Antibody variants against ribosomal protein uL23

The target is the bacterial large ribosomal subunit protein uL23: MKFAEDIIFAPVVSEKTYDLIETSNTYTFMVDPRANKTEIRLAVAGIFDVTVLNVNTANRKGKVKRTGNVVAKRKSSKRAYVTLAAGDSIDIFGV

The starting antibody Fv, with each chain numbered sequentially, is: VH: EVTLKESGPALVKPTQTLTLTCTFSGFSLTKRFIQVGWIRQPPGKALEWLANIDWRGNKYYNPSLKNRLTISKDTSKNQVVLTMTNMDPVDTATYYCARIAWRTIDVWGQGTMVTVSS VL: DIQMTQSPSSLSASVGDRVTITCLASEDIDGVLAWYQQKPGKAPKLLIYAARRLGSGVPSRFSGSGSGTDYTLTISSLQPEDFATYYCQQADDYPWTFGGGTKVEIK

Modelled complex:
């Protein structure tokens, strides 16, 4: 079993992902592409001391970039959409 | 209360290496998704991002500075150090350290003015 | 690198005016955008993160909007303490980049 810090790589923090927090108590993370939903649920619950109701995942293709005549693509990633129980939250700016 | 304070020389001669220390309190750089970064601002000009170091020790540098930058941390001392080599008068600026939480620069230090002149 | 183009570079306004500042990114930044306020001789202060979320202790007269490449900071009723320079900044991709700033002056 992977440790929680090995599975959850980074938050995804954009206008849309913050909307999901407000509308659905759902937080978005970049995660290890090999992690399954159960591993992600347990990792988030353990890291943040919260109850996780649901995890959905999606693969994100990297954006295509052009710099002069060179075309480059950002790395593909796996995102997790993690829904918390009512009353639970993650304090983004807390210490 | 989260605070950050920059320290280092106010005056540096061209070609010398600048070392700046950020001493912070009210948070730990071991907390997941927390980073500390450096931003500079030449007098009367816009802000320029320099470097971040994250809770895992990963380092992120502005490539425009041609590998002149080195960032490191000492989590036991609540310090982050920025080293910038081969200083030039165009590097004269106020240098800020800042906390980054979830990719947002949410707390800034007061800044320290560094003048590069012969 | 993602270039951030702010407009206008400066503006003059009276207390009570509605002020709008725009920020254009050279590519889609997916709403990963912050706005900062900087008064002379002071460090910047976070106003808006994630395009439209208010920073801690920021008055509700400040608002952010936009998506994709086009973003806007609005001050609904300008106050004397709002005369400052405002910067947008993207954190979607490294290197993180700032707009050139917008200086808001009293008319």

All structures and outcomes here are a model's predictions, plausible but untested by experiment.

What do light-chain E27R in CDR-L1 and G55F in CDR-L2 do together?

Result: The design is more likely to bind, by the model, and becomes the current lead. Position 27 gives up its salt bridge to target R74, while the new ring at 55 rests against target F93, where glycine made no lasting contact. That aromatic pairing may outweigh the lost bridge, though neither replacement is tested alone.

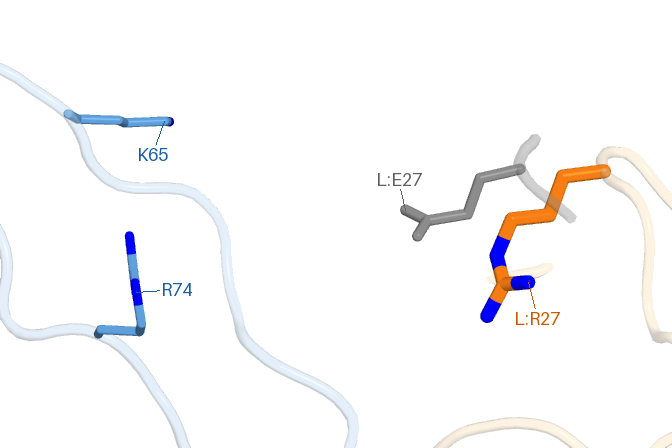
Light-chain E27R near target K65 and R74, with the old side chain gray, the new one orange and target residues blue. Each close-up shows one of several predicted models, with close polar atoms joined by dashes; the discussion ignores those that don't recur across predictions.

What about light-chain Y49D in the framework with R52Y in CDR-L2?

Result: Predicted binding is far less likely, and the current lead stays. Y49 lay against target Y18 and F93, and R52 formed salt bridges with target E15 and D19. The variant cannot be placed reliably. Losing a ring and a positive charge while adding an acid beside an acidic helix could all contribute.

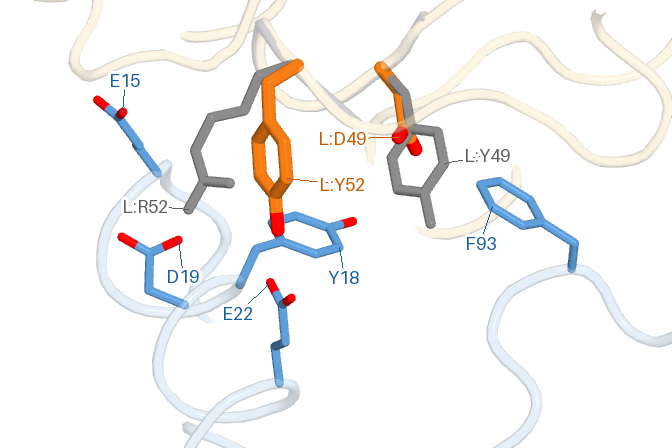
Light-chain Y49D and R52Y, laid onto the earlier pose, with target E15, Y18, D19, E22 and F93.

How do heavy-chain Y60I in CDR-H2 and R103D in CDR-H3 fare?

Result: The model finds this design far less likely to bind, so both are dropped. Y60 had no regular target partner, while R103 leaned on target V13. The new arrangement is uncertain. A short, charged aspartate probably suits that nonpolar spot poorly, but Y60I may share the blame.

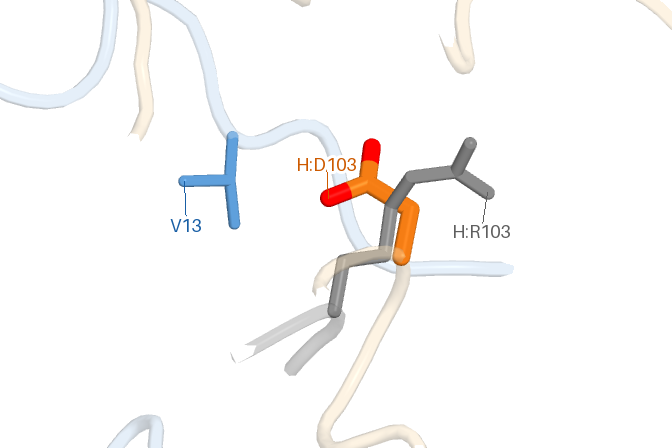
Heavy-chain R103D beside target V13.

What happens with heavy-chain R103Y alone?

Result: Binding becomes more likely, by the model, and this design is now the current lead. The tyrosine keeps arginine's contact with target V13 and also reaches P11. A broad, uncharged ring seems a better match for these nonpolar side chains.

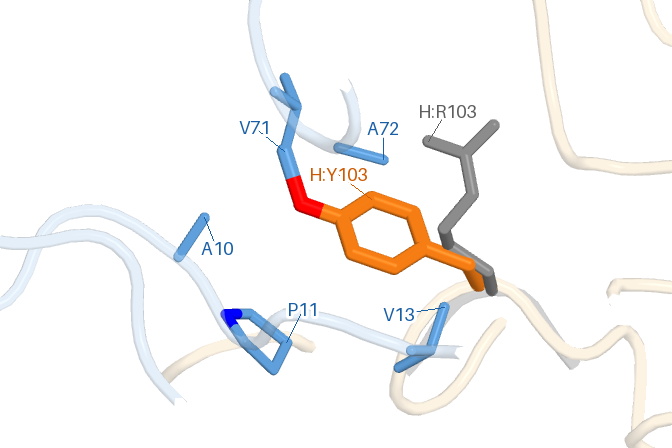
Heavy-chain R103Y with target A10, P11, V13, V71 and A72.

What does heavy-chain F27Y do in CDR-H1?

Result: The modelled chance of binding is about the same, and the current lead stands. Tyrosine settles against target V95, which phenylalanine only grazed. Heavy-chain W55 and R56 gain contacts with target E5 and F9, respectively. However, heavy-chain R32 leaves E5, and both R32 and R56 lose hydrogen bonds to the target's I8 backbone, so the changes may cancel.

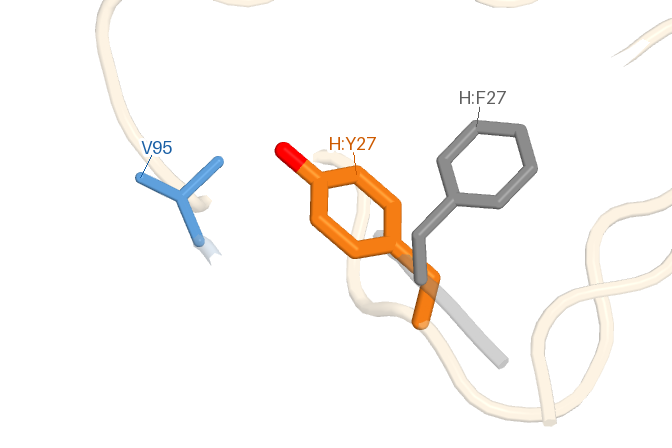
Heavy-chain F27Y beside target V95.

How does heavy-chain G26R, in CDR-H1, combine with light-chain Y49W?

Result: By the model, the design is less likely to bind, and neither replacement is kept. Arginine loses glycine's faint touch on target V95. Tryptophan retains tyrosine's contacts with target Y18 and F93 and adds I92. These contacts do not explain the decline, and either replacement could be responsible.

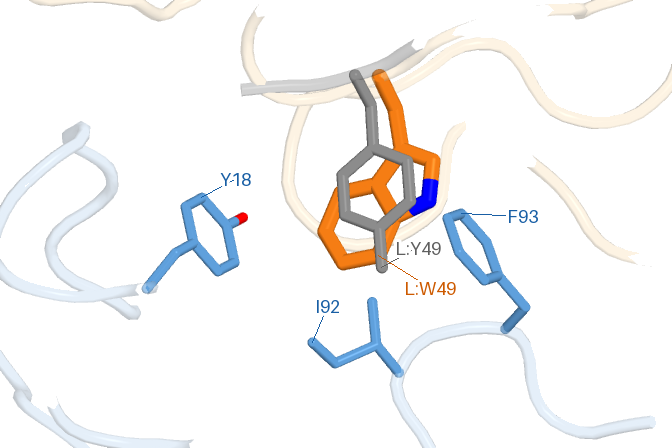
Light-chain Y49W with target Y18, I92 and F93.

What follows from heavy-chain W102L in CDR-H3?

Result: The design is predicted to be far less likely to bind, so W102 stays. Its double ring fits against a hydrophobic patch of target P11, V13, Y27, F29, I90 and I92. With leucine, the model finds no dependable arrangement. Leucine is also hydrophobic, but probably too small to span the patch.

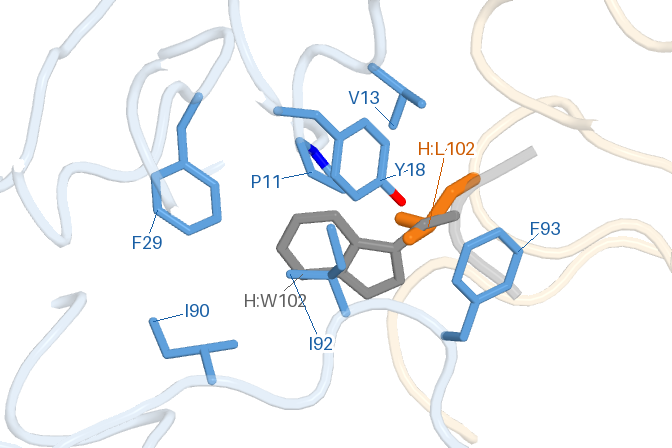
Heavy-chain W102L with target P11, V13, F29, I90 and I92.

How does heavy-chain Y103F compare with the current lead?

Result: It is less likely to bind, by the model, and tyrosine is retained. Both rings touch target P11 and V13, so the contacts leave the difference unexplained. The hydroxyl, which is all that separates the two residues, appears to matter, although no hydrogen bond to the target is evident.

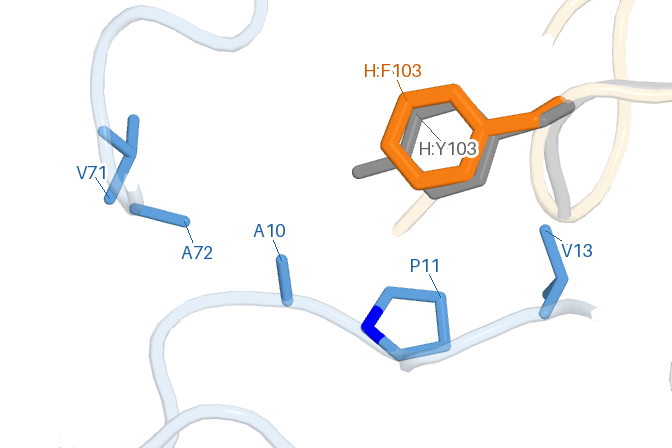
Heavy-chain Y103F with target A10, P11, V13, V71 and A72.

What about light-chain V32R in CDR-L1?

Result: Predicted binding is about as likely as before, and valine stays. Valine sat against target V13 and S14. Arginine keeps the S14 contact and hydrogen-bonds to the V13 backbone, but brings its positive charge near target K65 and R79. Repulsion may offset the new bond.

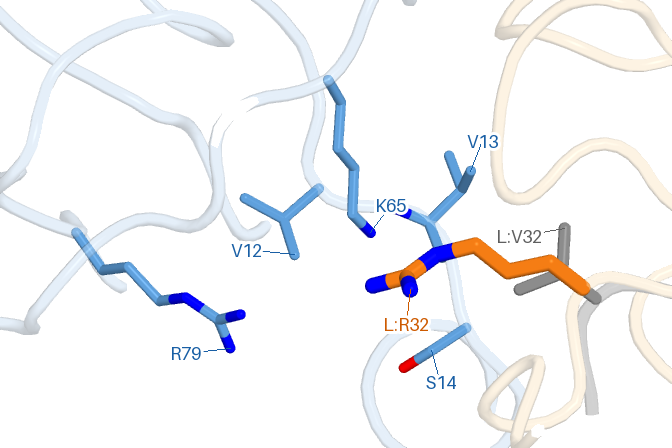
Light-chain V32R with target V13, S14, K65 and R79.

What does heavy-chain R99Y do in CDR-H3?

Result: The model makes binding far less likely, and the replacement is dropped. R99 donated a hydrogen bond to the backbone of target F93, and the tyrosine variant has no trustworthy placement. A rigid ring presumably cannot reproduce the reach and bonding geometry of arginine.

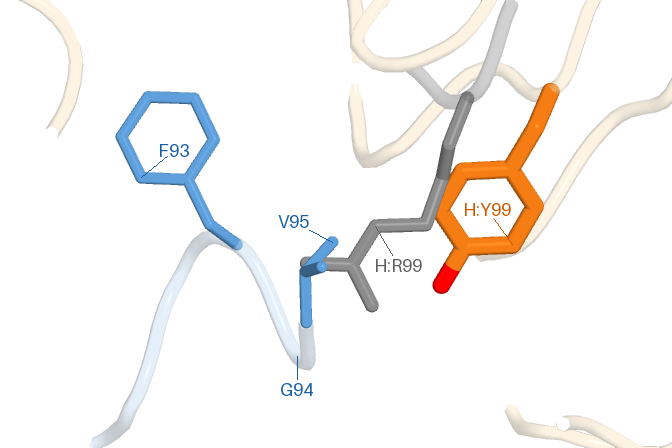
Heavy-chain R99Y near target F93, G94 and V95.

How does heavy-chain W102V fare?

Result: This design is far less likely to bind, by the model, leaving the current lead in place. Its position on the target is uncertain. Valine is smaller even than leucine and would probably leave bare much of the surface that tryptophan covered, including target F29 and I90.

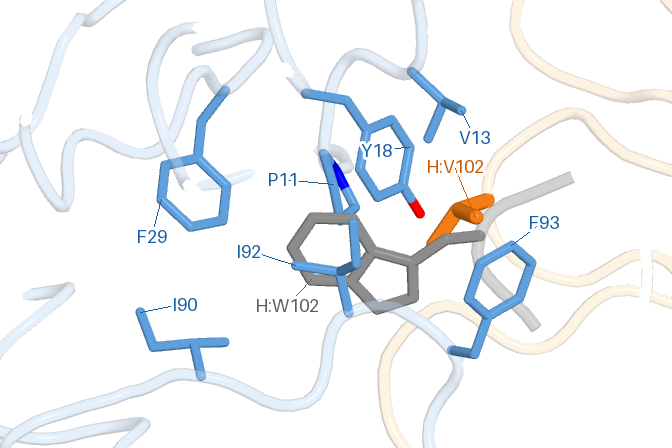
Heavy-chain W102V with target P11, V13, F29, I90 and I92.

What happens with heavy-chain G26F?

Result: The predicted likelihood of binding hardly moves, so glycine remains. Like glycine, phenylalanine only brushes target V95, suggesting that the ring finds little to hold at this edge. A salt bridge appears between light-chain D30 and target K63, without evident benefit.

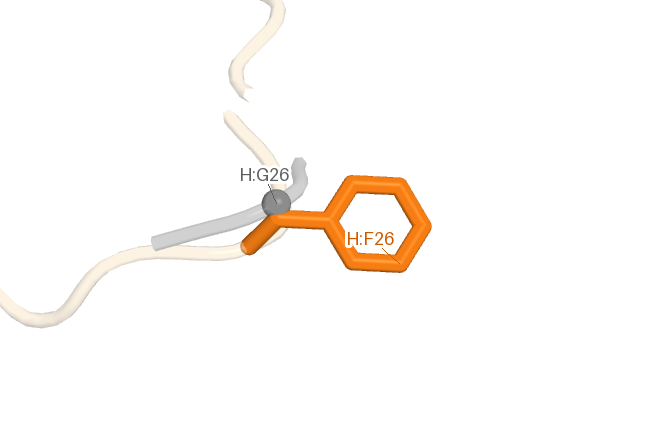
Heavy-chain G26F, with no target residue close enough to be drawn.

What about heavy-chain W102I?

Result: Binding is far less likely in the model, and tryptophan stays. Isoleucine touches only target V13 and F93, and the antibody shifts. Heavy-chain R99 and A101 lose their hold on F93, and heavy-chain R32 loses its hydrogen bond to target I8, although light-chain F55 picks up target V95. The large ring thus seems to help position its neighbours too.

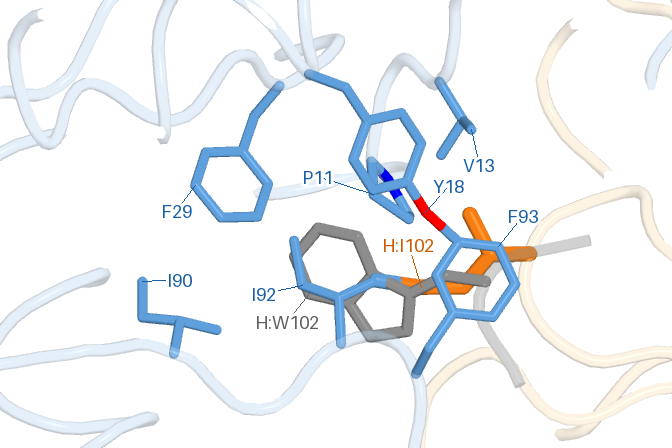
Heavy-chain W102I with target P11, V13, F29, I90, I92 and F93.

What does heavy-chain F33V do in CDR-H1?

Result: It leaves the design far less likely to bind, by the model, and is not kept. Phenylalanine covered target A10, P11, F29 and F48, whereas valine reaches only P11 and F48. The antibody moves, bringing light-chain D30 against target S14 and breaking the bond from heavy-chain R32 to target I8. Valine appears too short to fill this site.

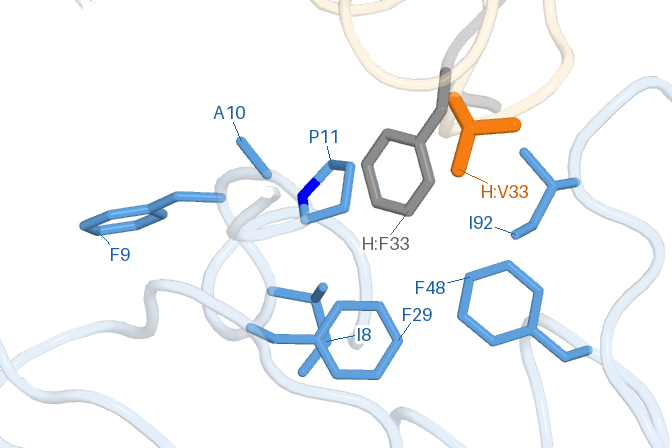
Heavy-chain F33V with target A10, P11, F29 and F48.

How does heavy-chain R32I, next door, fare?

Result: The model rates this design more likely to bind, and it becomes the current lead. Arginine touched target E5 and I47 and hydrogen-bonded to the I8 backbone. Isoleucine gives up E5 and I8 but nestles against I47 and F48, hydrophobic helix residues that plausibly prefer a nonpolar partner. Elsewhere, light-chain D92 gains a backbone hydrogen bond with target K65, and light-chain Y94 meets target T67.

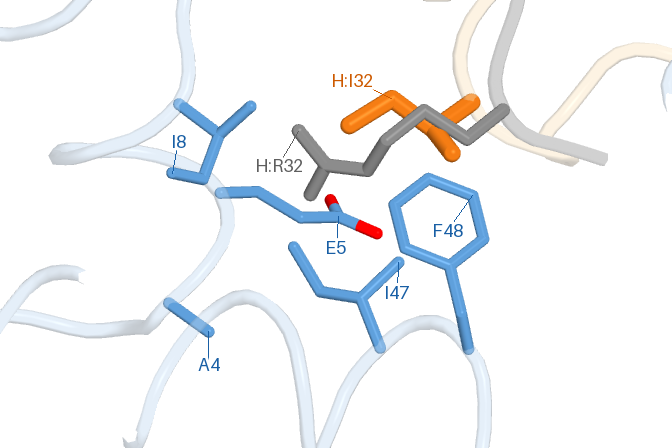
Heavy-chain R32I with target E5, I8, I47 and F48.

What do heavy-chain W102G and Y103F do together?

Result: Modelled binding is far less likely, and both are dropped. Tryptophan's patch now includes target F48, while glycine merely skims P11, V13 and I92. The ring at 103 keeps target V13 but trades P11 for A10. Heavy-chain F33 gains target I8, yet heavy-chain R56 and R99 lose their hydrogen bonds to target I8 and F93, and light-chain V32 leaves V13. Removing tryptophan probably dominates, though Y103F was also unfavorable alone.

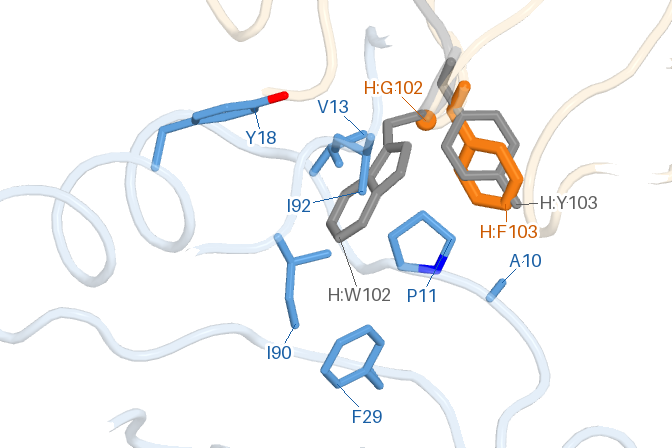
Heavy-chain W102G and Y103F with target A10, P11, V13, F29 and I92.

What about heavy-chain K31T in CDR-H1?

Result: The design is about equally likely to bind, by the model, and the current lead stands. Lysine lightly touched target G94, and threonine just grazes V95. Neither seems to contribute much at the target's tail.

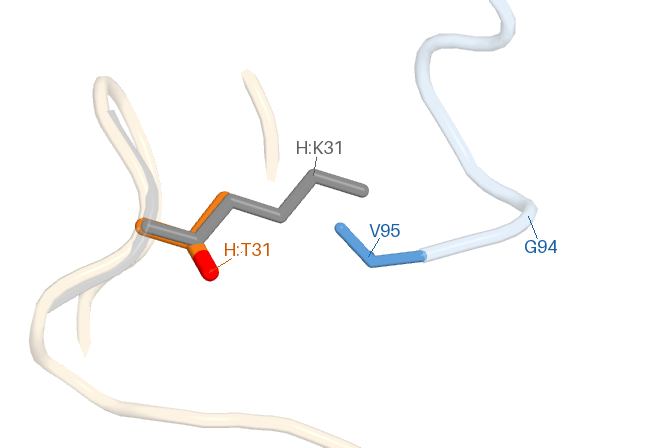
Heavy-chain K31T near target G94 and V95.

The best design overall carries heavy-chain R32I and R103Y with light-chain E27R and G55F. Its interface is confidently predicted, and by the model it is far more likely to bind than the start.

Its sequence is: VH: EVTLKESGPALVKPTQTLTLTCTFSGFSLTKIFIQVGWIRQPPGKALEWLANIDWRGNKYYNPSLKNRLTISKDTSKNQVVLTMTNMDPVDTATYYCARIAWYTIDVWGQGTMVTVSS VL: DIQMTQSPSSLSASVGDRVTITCLASRDIDGVLAWYQQKPGKAPKLLIYAARRLFSGVPSRFSGSGSGTDYTLTISSLQPEDFATYYCQQADDYPWTFGGGTKVEIK

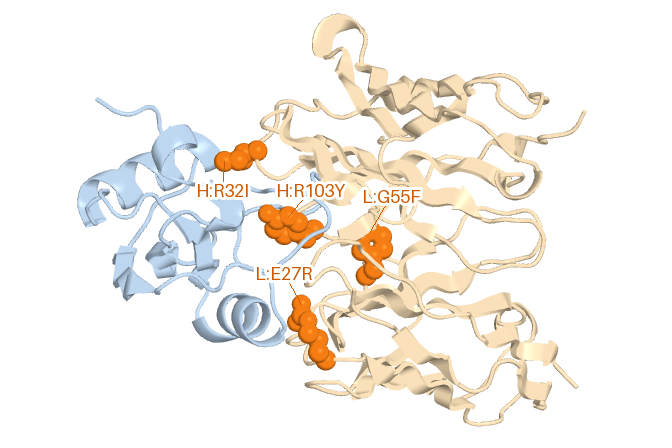
The final complex, with the target pale blue, the antibody pale orange and side chains that differ from the start as orange spheres.

Against this target, the predictions favor large aromatic side chains on the hydrophobic surface around target P11, V13, F29 and F48. That means tryptophan at heavy-chain 102, phenylalanine at 33 and tyrosine at 103, supported by a nonpolar isoleucine at 32. Around target F93, they favor heavy-chain R99 bonding to the backbone. Light-chain Y49 and F55 add ring contacts there, though those positions changed only in paired replacements.

The favored design also matches charges, with light-chain R52 and R53 facing the target's acidic E15, D19 and E22, and light-chain D92 facing target K65. The predictions argue against shrinking heavy-chain W102 or F33, even to another hydrophobic residue, swapping heavy-chain R99 for tyrosine, or removing the hydroxyl of heavy-chain Y103. They show no gain from the replacements tried at heavy-chain 26, 27 and 31, near the target's tail, or from arginine at light-chain 32.